Student: The target is glycerol-3-phosphatase from Alphaproteobacteria: MQPAFDTPFRVQAILFDMDGTLIDTKGPVERAWRAWAARHDLDPDAIIAVCHGVRSIETVRRFAPPHLDVEEEVRLLEQDYINDSEGVYAIPGALELMRALPPGRWAVVTSAPHEMARLRIAQAGLPLPELLIGADNVSRGKPDPEGYRAAATGLGFDPRDTLVFEDAPAGIRAGLAAGARVIGLTTTMPAAELPCDLCVADLTAIALDVRGDGLEITPRALR

The starting minibinder is: MTRAERRARFARRLRRRLRRAVDEGRLSEDEARTLFNIIMSLQGDPEALRRMLDRLRTSPRVSENLRAKAAEELAYLLASARD

The two are predicted to dock like this:
């Protein structure tokens, strides 16, 4: 059972994951992997169990038979993914929360390539972040904290003073390893599968109060 | 020169500057990686990059070494804009 969390707390900035956190892309992501698995006679369920929140190249390296050109397979898969816009919508509450945040108090950190992420954010009708850390902007992907650390530093804050929203175990571990507070979203998998203390259904559960020297966050607890 | 070629050239030059700073003890490996990630994420938007580097060079929440290197990178950016 997920504990209720309705006590306000303060942070300096919010760092958002994209897929499953700001934008519902579960359908296109899973369709791309199922098609790739079918082309190569791989087990799609094994791939999907671990693909969320990690860079495509890491998943391809893990599952591809030795004769495949990993970089070519990633290129083809990502082309299929970005061309699939069926069921791509902003996560409830994302637009409202992003619009309420002052410039310089939020960033996006995603396992998607930078330019693909920009296109998805625009497609979903969401504000483009000033700072967007994509897959090609880091040397180590989630669960390594590199991306979240870079985002916090880029905004001018200690990662320990930031709040990460995430929907996948790799991303939650990345946020925790950076020292951030983490709230999980149950958009992709149930709370029991998320390695964090607090989960919400979507971003409508979050009330924001912009203070003179920070952000006050009040979650509307899951019941 | 294509967009991809310009980005690759920019990245090679930036890596050399950051590597030198690490070798001279003016940045840690982690700090260099962080700056590389930030700068490359904004490479296509020089005005946003300028604002970000200016924020970093004056931030009390990052190391003095990172502040100093951000100031150097800002100076490099401004000098390059005159070319």

Tutor: The structures and binding changes we discuss are all computed predictions, not measurements.

Student: Binder L56, in helix 3, only grazes target T153 and G154. What does L56I do to affinity?

Tutor: It raises predicted affinity greatly. Isoleucine settles against both residues, probably because branching nearer the backbone fits this surface better. This candidate becomes the working design.

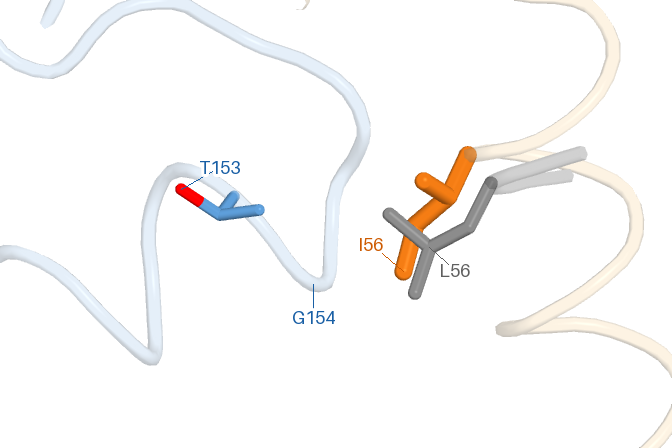
L56I beside target T153 and G154, with the old side chain gray, the new one orange and target residues blue. Dashes in these pictures mark polar contacts in a single prediction; the text counts only contacts that most of the models share.

Student: Binder N37, in helix 2, touches target N137 and hydrogen-bonds to E146. Does N37A give better affinity than the working design?

Tutor: Yes, far better predicted affinity, so it is carried forward. Alanine just brushes target I133, N137, V138 and A150, while binder D30 gains a salt bridge to target R149. A small side chain may let the helix seat more comfortably.

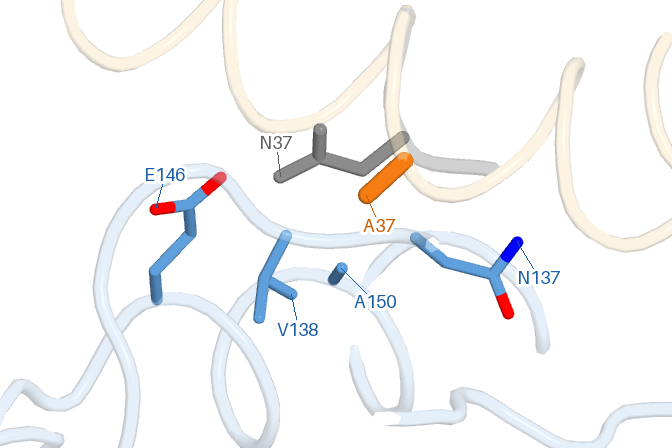
N37A among target N137, V138, E146 and A150.

Student: Binder S41, in helix 2, rests against target N137. Does S41N damage the interface?

Tutor: Yes, predicted binding suffers badly, despite new hydrogen bonds to target H114, N137 and the L132 backbone. The contacts don't explain the loss, though burying a larger amide may cost more than those bonds repay.

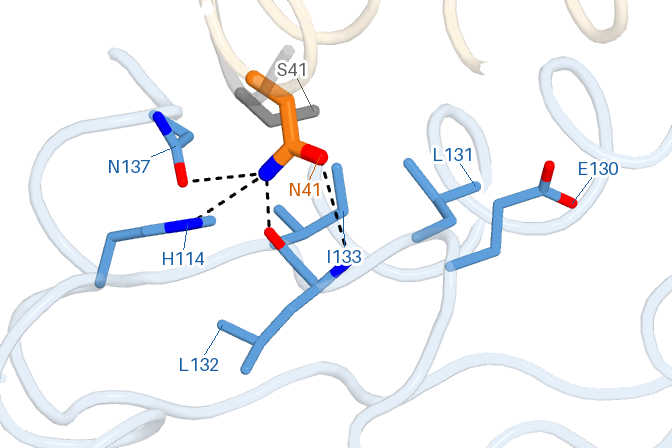
S41N near target H114, L131, L132 and N137.

Student: Binder M52, in helix 3, lies against target E130, L131 and G154. How does M52H affect affinity?

Tutor: It reduces modelled affinity. Histidine hydrogen-bonds to E130 and the G154 backbone, but binder R55 loses its salt bridge to E130. A rigid polar ring may disturb that pairing.

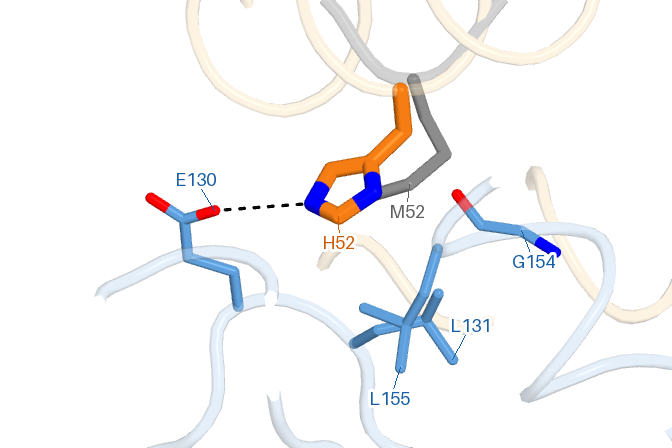
M52H with target E130, L131, G154 and L155.

Student: Binder I38, in helix 2, covers target A150, T153 and G154. Does I38H improve on the working design?

Tutor: No, computed affinity is far poorer. Histidine keeps those neighbours and adds hydrogen bonds, but this patch of small residues probably prefers a nonpolar partner, which sheds water more easily.

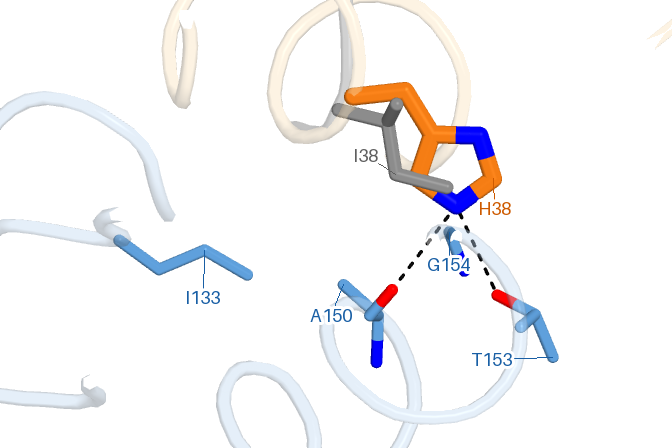
I38H against target A150, T153 and G154.

Student: Binder R7, in helix 1, skims target N137. Does R7M harm the interface?

Tutor: No, binding is expected to hold. Methionine makes no lasting target contact, suggesting a peripheral position. The working design keeps arginine.

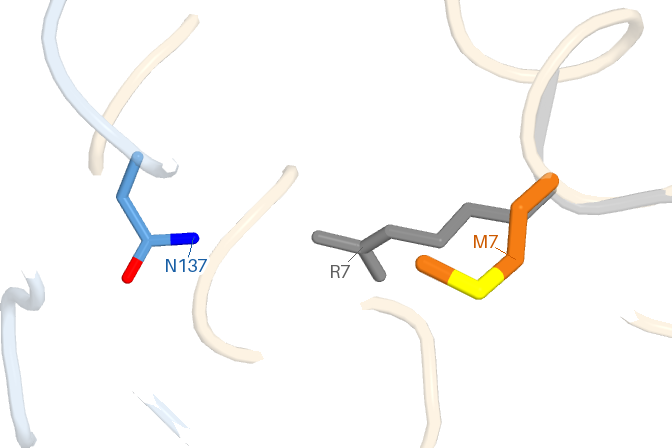
R7M near target N137.

Student: Binder R55, in helix 3, forms a salt bridge with target E130 and leans on L155. What does R55Y do?

Tutor: It sharply reduces predicted affinity. Tyrosine hardly reaches L155 and has no positive charge for E130, so arginine's charge and flexible reach both seem useful.

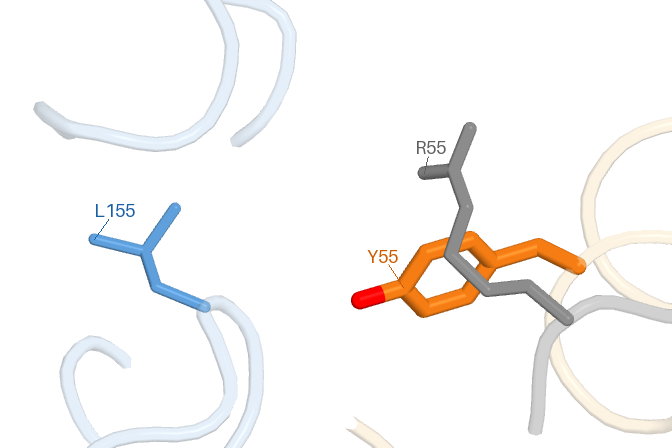
R55Y beside target L155, with the old binder laid onto the new pose.

Student: Binder M40, in helix 2, lightly touches target N137. Does M40L give better affinity?

Tutor: No, about equal predicted affinity, so methionine stays. Leucine only grazes target D136 and N137, and neither side chain appears to contribute much.

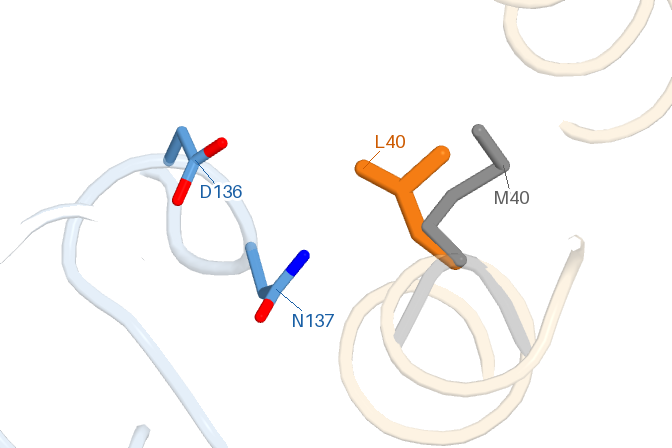
M40L near target D136 and N137.

Student: Binder loop residue R61 contacts target F157 and hydrogen-bonds to Q12. Is R61K damaging?

Tutor: No, modelled binding holds. Lysine loses Q12 but still lies against F157, which suggests the hydrogen bond is dispensable. The replacement is not kept.

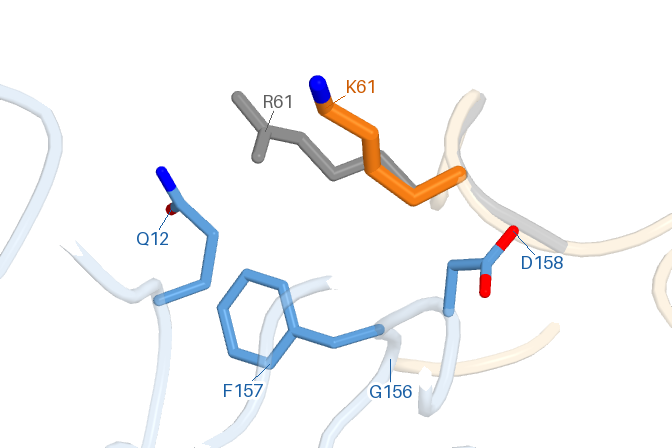
R61K with target Q12 and F157.

Student: Binder R33, in helix 2, rests on target E146. What happens to affinity with R33S?

Tutor: It falls in the prediction. Serine hydrogen-bonds to E146, but that may not replace a long, positive side chain beside an acidic residue.

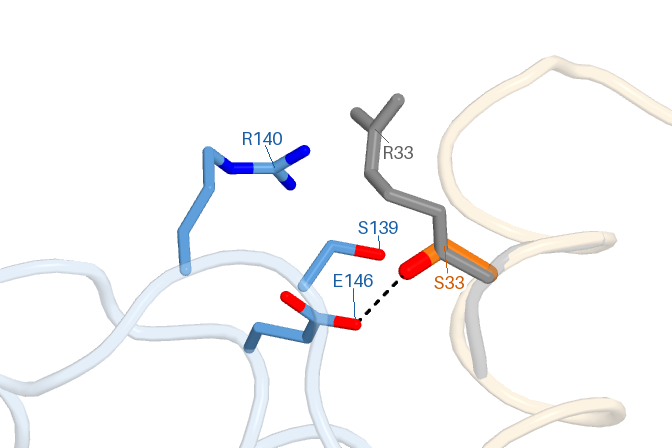
R33S near target S139, R140 and E146.

Student: Binder A37 brushes target I133, N137, V138 and A150. Does A37L beat the working design?

Tutor: No, predicted affinity is poorer. Leucine presses against those residues and E146, but binder D30 and R33 lose their contacts with target R149 and E146. Like asparagine, it may be too bulky for the helix to seat well.

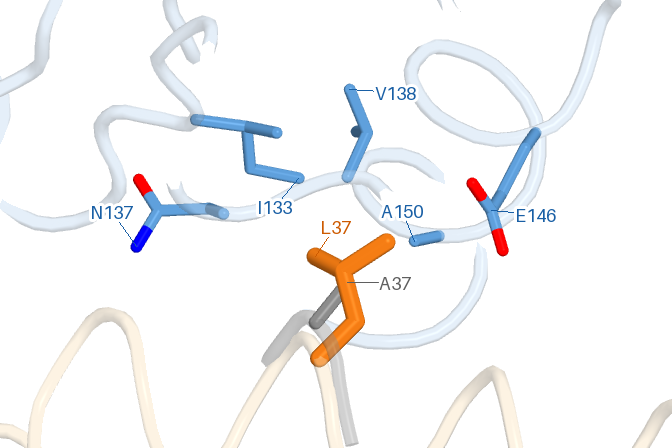
A37L among target I133, N137, V138, E146 and A150.

Student: Binder D45 sits in a loop with no stable target contact. Does D45Q hurt the interface?

Tutor: No, computed binding is about the same. Glutamine merely skims target R118, probably too lightly to matter, and aspartate stays.

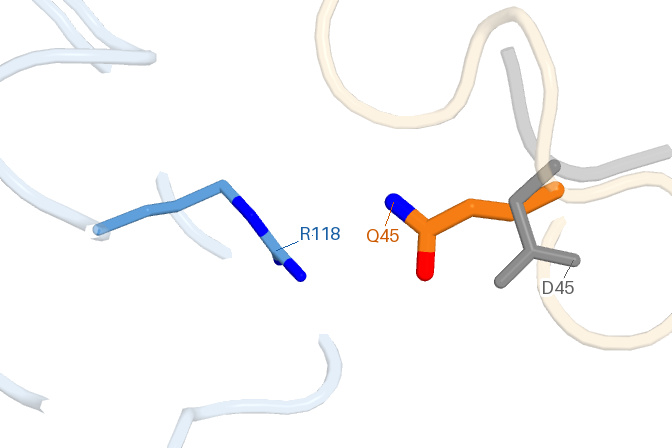
D45Q near target R118.

Student: Binder loop residue S59 sits against target G156 and hydrogen-bonds to its backbone. What does S59P do to affinity?

Tutor: It greatly reduces predicted affinity. Proline makes no steady contact, and binder I56 and V62 lose their hold on target G154 and G156. Lacking a hydroxyl and restricting the backbone, it probably both unfastens and reshapes the loop.

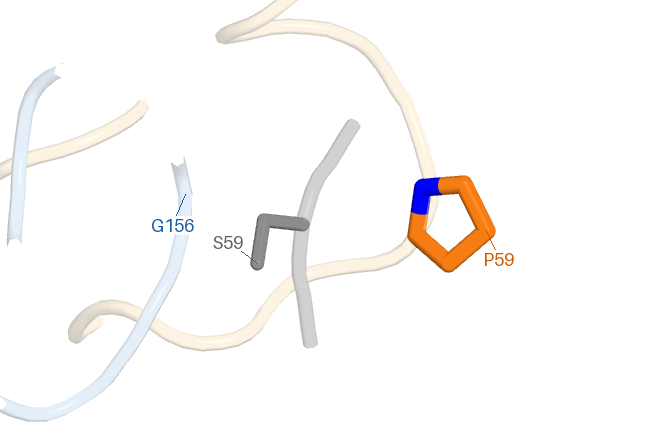
S59P beside target G156.

Student: Returning to binder R33, against target E146, does R33V give better affinity?

Tutor: No, poorer modelled affinity. Valine still touches E146, so contact alone seems insufficient without arginine's length or charge.

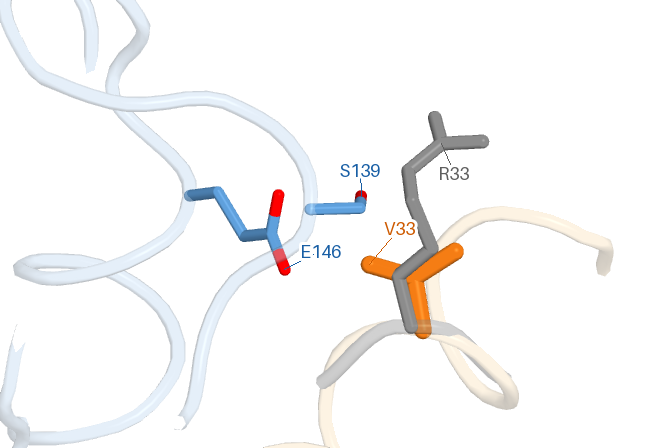
R33V with target S139 and E146.

Student: Does R33T, at that same contact with target E146, damage the interface?

Tutor: Yes, binding is predicted to suffer, although threonine also rests on E146. Serine, valine and threonine are all short and neutral, so these candidates cannot separate reach from charge.

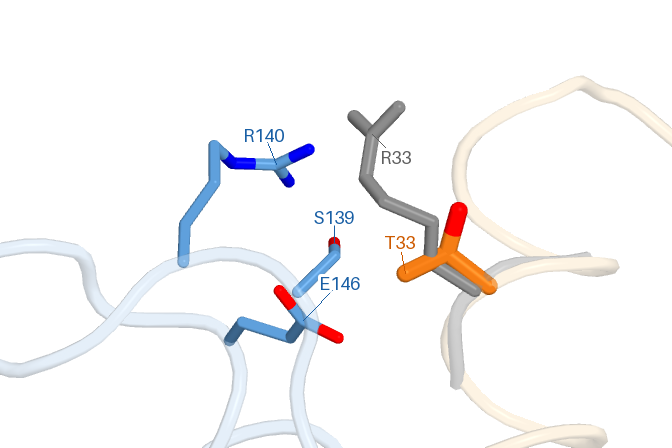
R33T near target S139, R140 and E146.

Student: Binder L66, in helix 4, only just reaches target T153. How does L66Q change affinity?

Tutor: Predicted affinity drops steeply. Glutamine has no steady target contact, and binder D30, R33 and S41 lose contacts too. So slight a touch on T153 hardly explains this; leucine may instead support the binder's own helix packing.

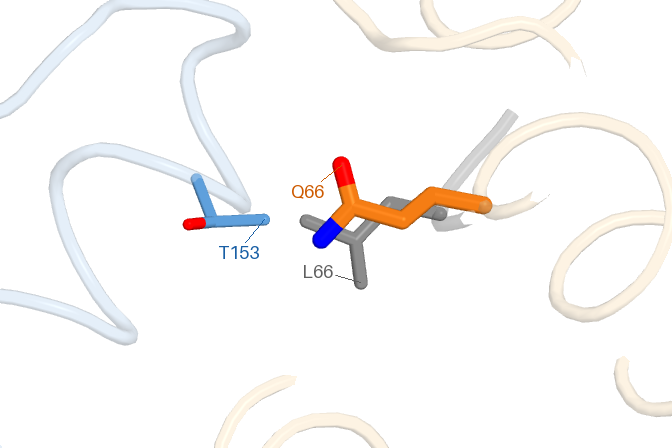
L66Q near target T153.

Student: Binder D45 still has no regular target partner. Does D45R give better affinity than the working design?

Tutor: No, about equal in the prediction, so it is not adopted. Arginine forms a salt bridge with target E115 but also lies against positive R118, and attraction and repulsion may cancel.

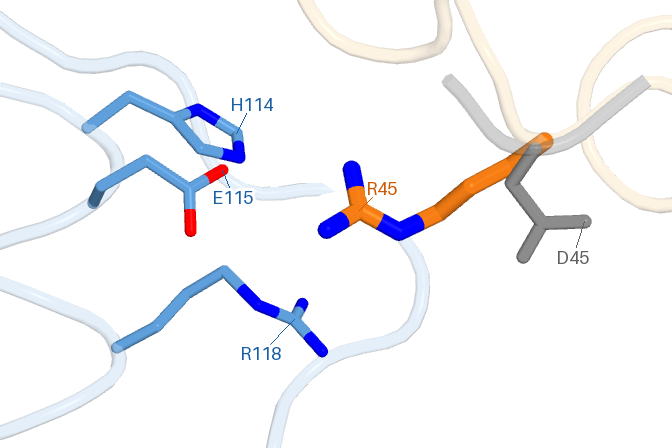
D45R with target H114, E115 and R118.

Student: Binder M52 contacts target E130, L131 and G154. Does M52V damage the interface?

Tutor: No, it benefits predicted binding and is kept. Valine retains only the G154 contact, so added contact is not the explanation. A compact nonpolar residue may fit more easily than flexible methionine or polar histidine.

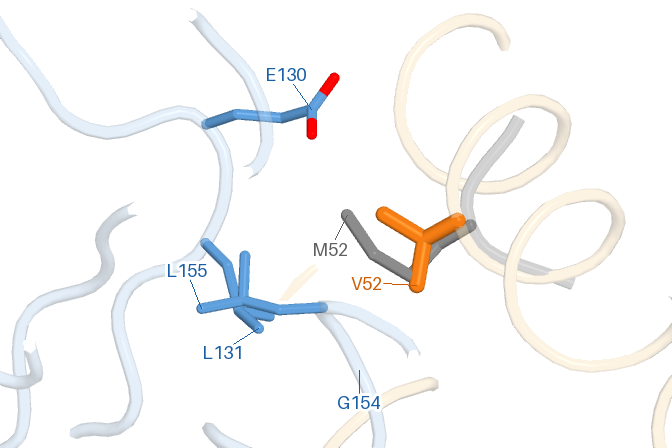
M52V with target E130, L131, G154 and L155.

Student: Which candidate is best overall?

Tutor: The one carrying N37A/M52V/L56I, predicted to bind far better than the start: MTRAERRARFARRLRRRLRRAVDEGRLSEDEARTLFAIIMSLQGDPEALRRVLDRIRTSPRVSENLRAKAAEELAYLLASARD

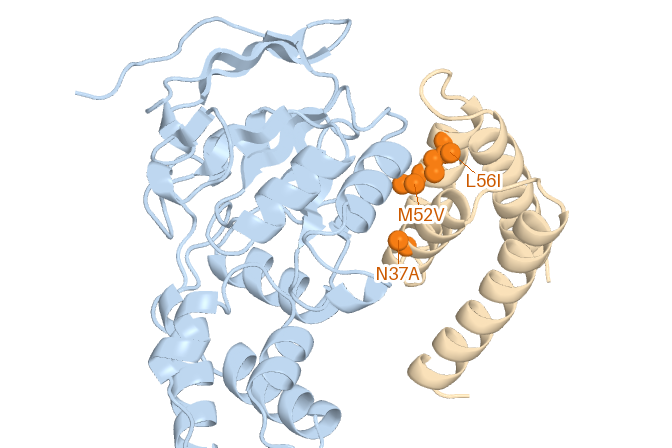
The final complex, with the target pale blue, the binder pale orange and the N37A/M52V/L56I side chains as orange spheres.

Student: What does this target want from a binder?

Tutor: The predictions favor compact, branched nonpolar side chains over target A150, T153 and G154, supplied by binder I38, V52 and I56. Around that patch, they favor binder R55 pairing with target E130, binder S59 hydrogen-bonding to the target's G156 backbone, and long, positive binder R33 beside target E146. Binder positions 37 and 41 do best small, as alanine and serine, and position 66 prefers leucine to glutamine. The replacements at 7, 40, 45 and 61 make little difference.

On the binder, the predictions argue against bulk at 37 or 41, histidine at 38 or 52, short neutral residues at 33, tyrosine at 55 and proline at 59. Throughout, they appear to favor a comfortable fit over extra hydrogen bonds.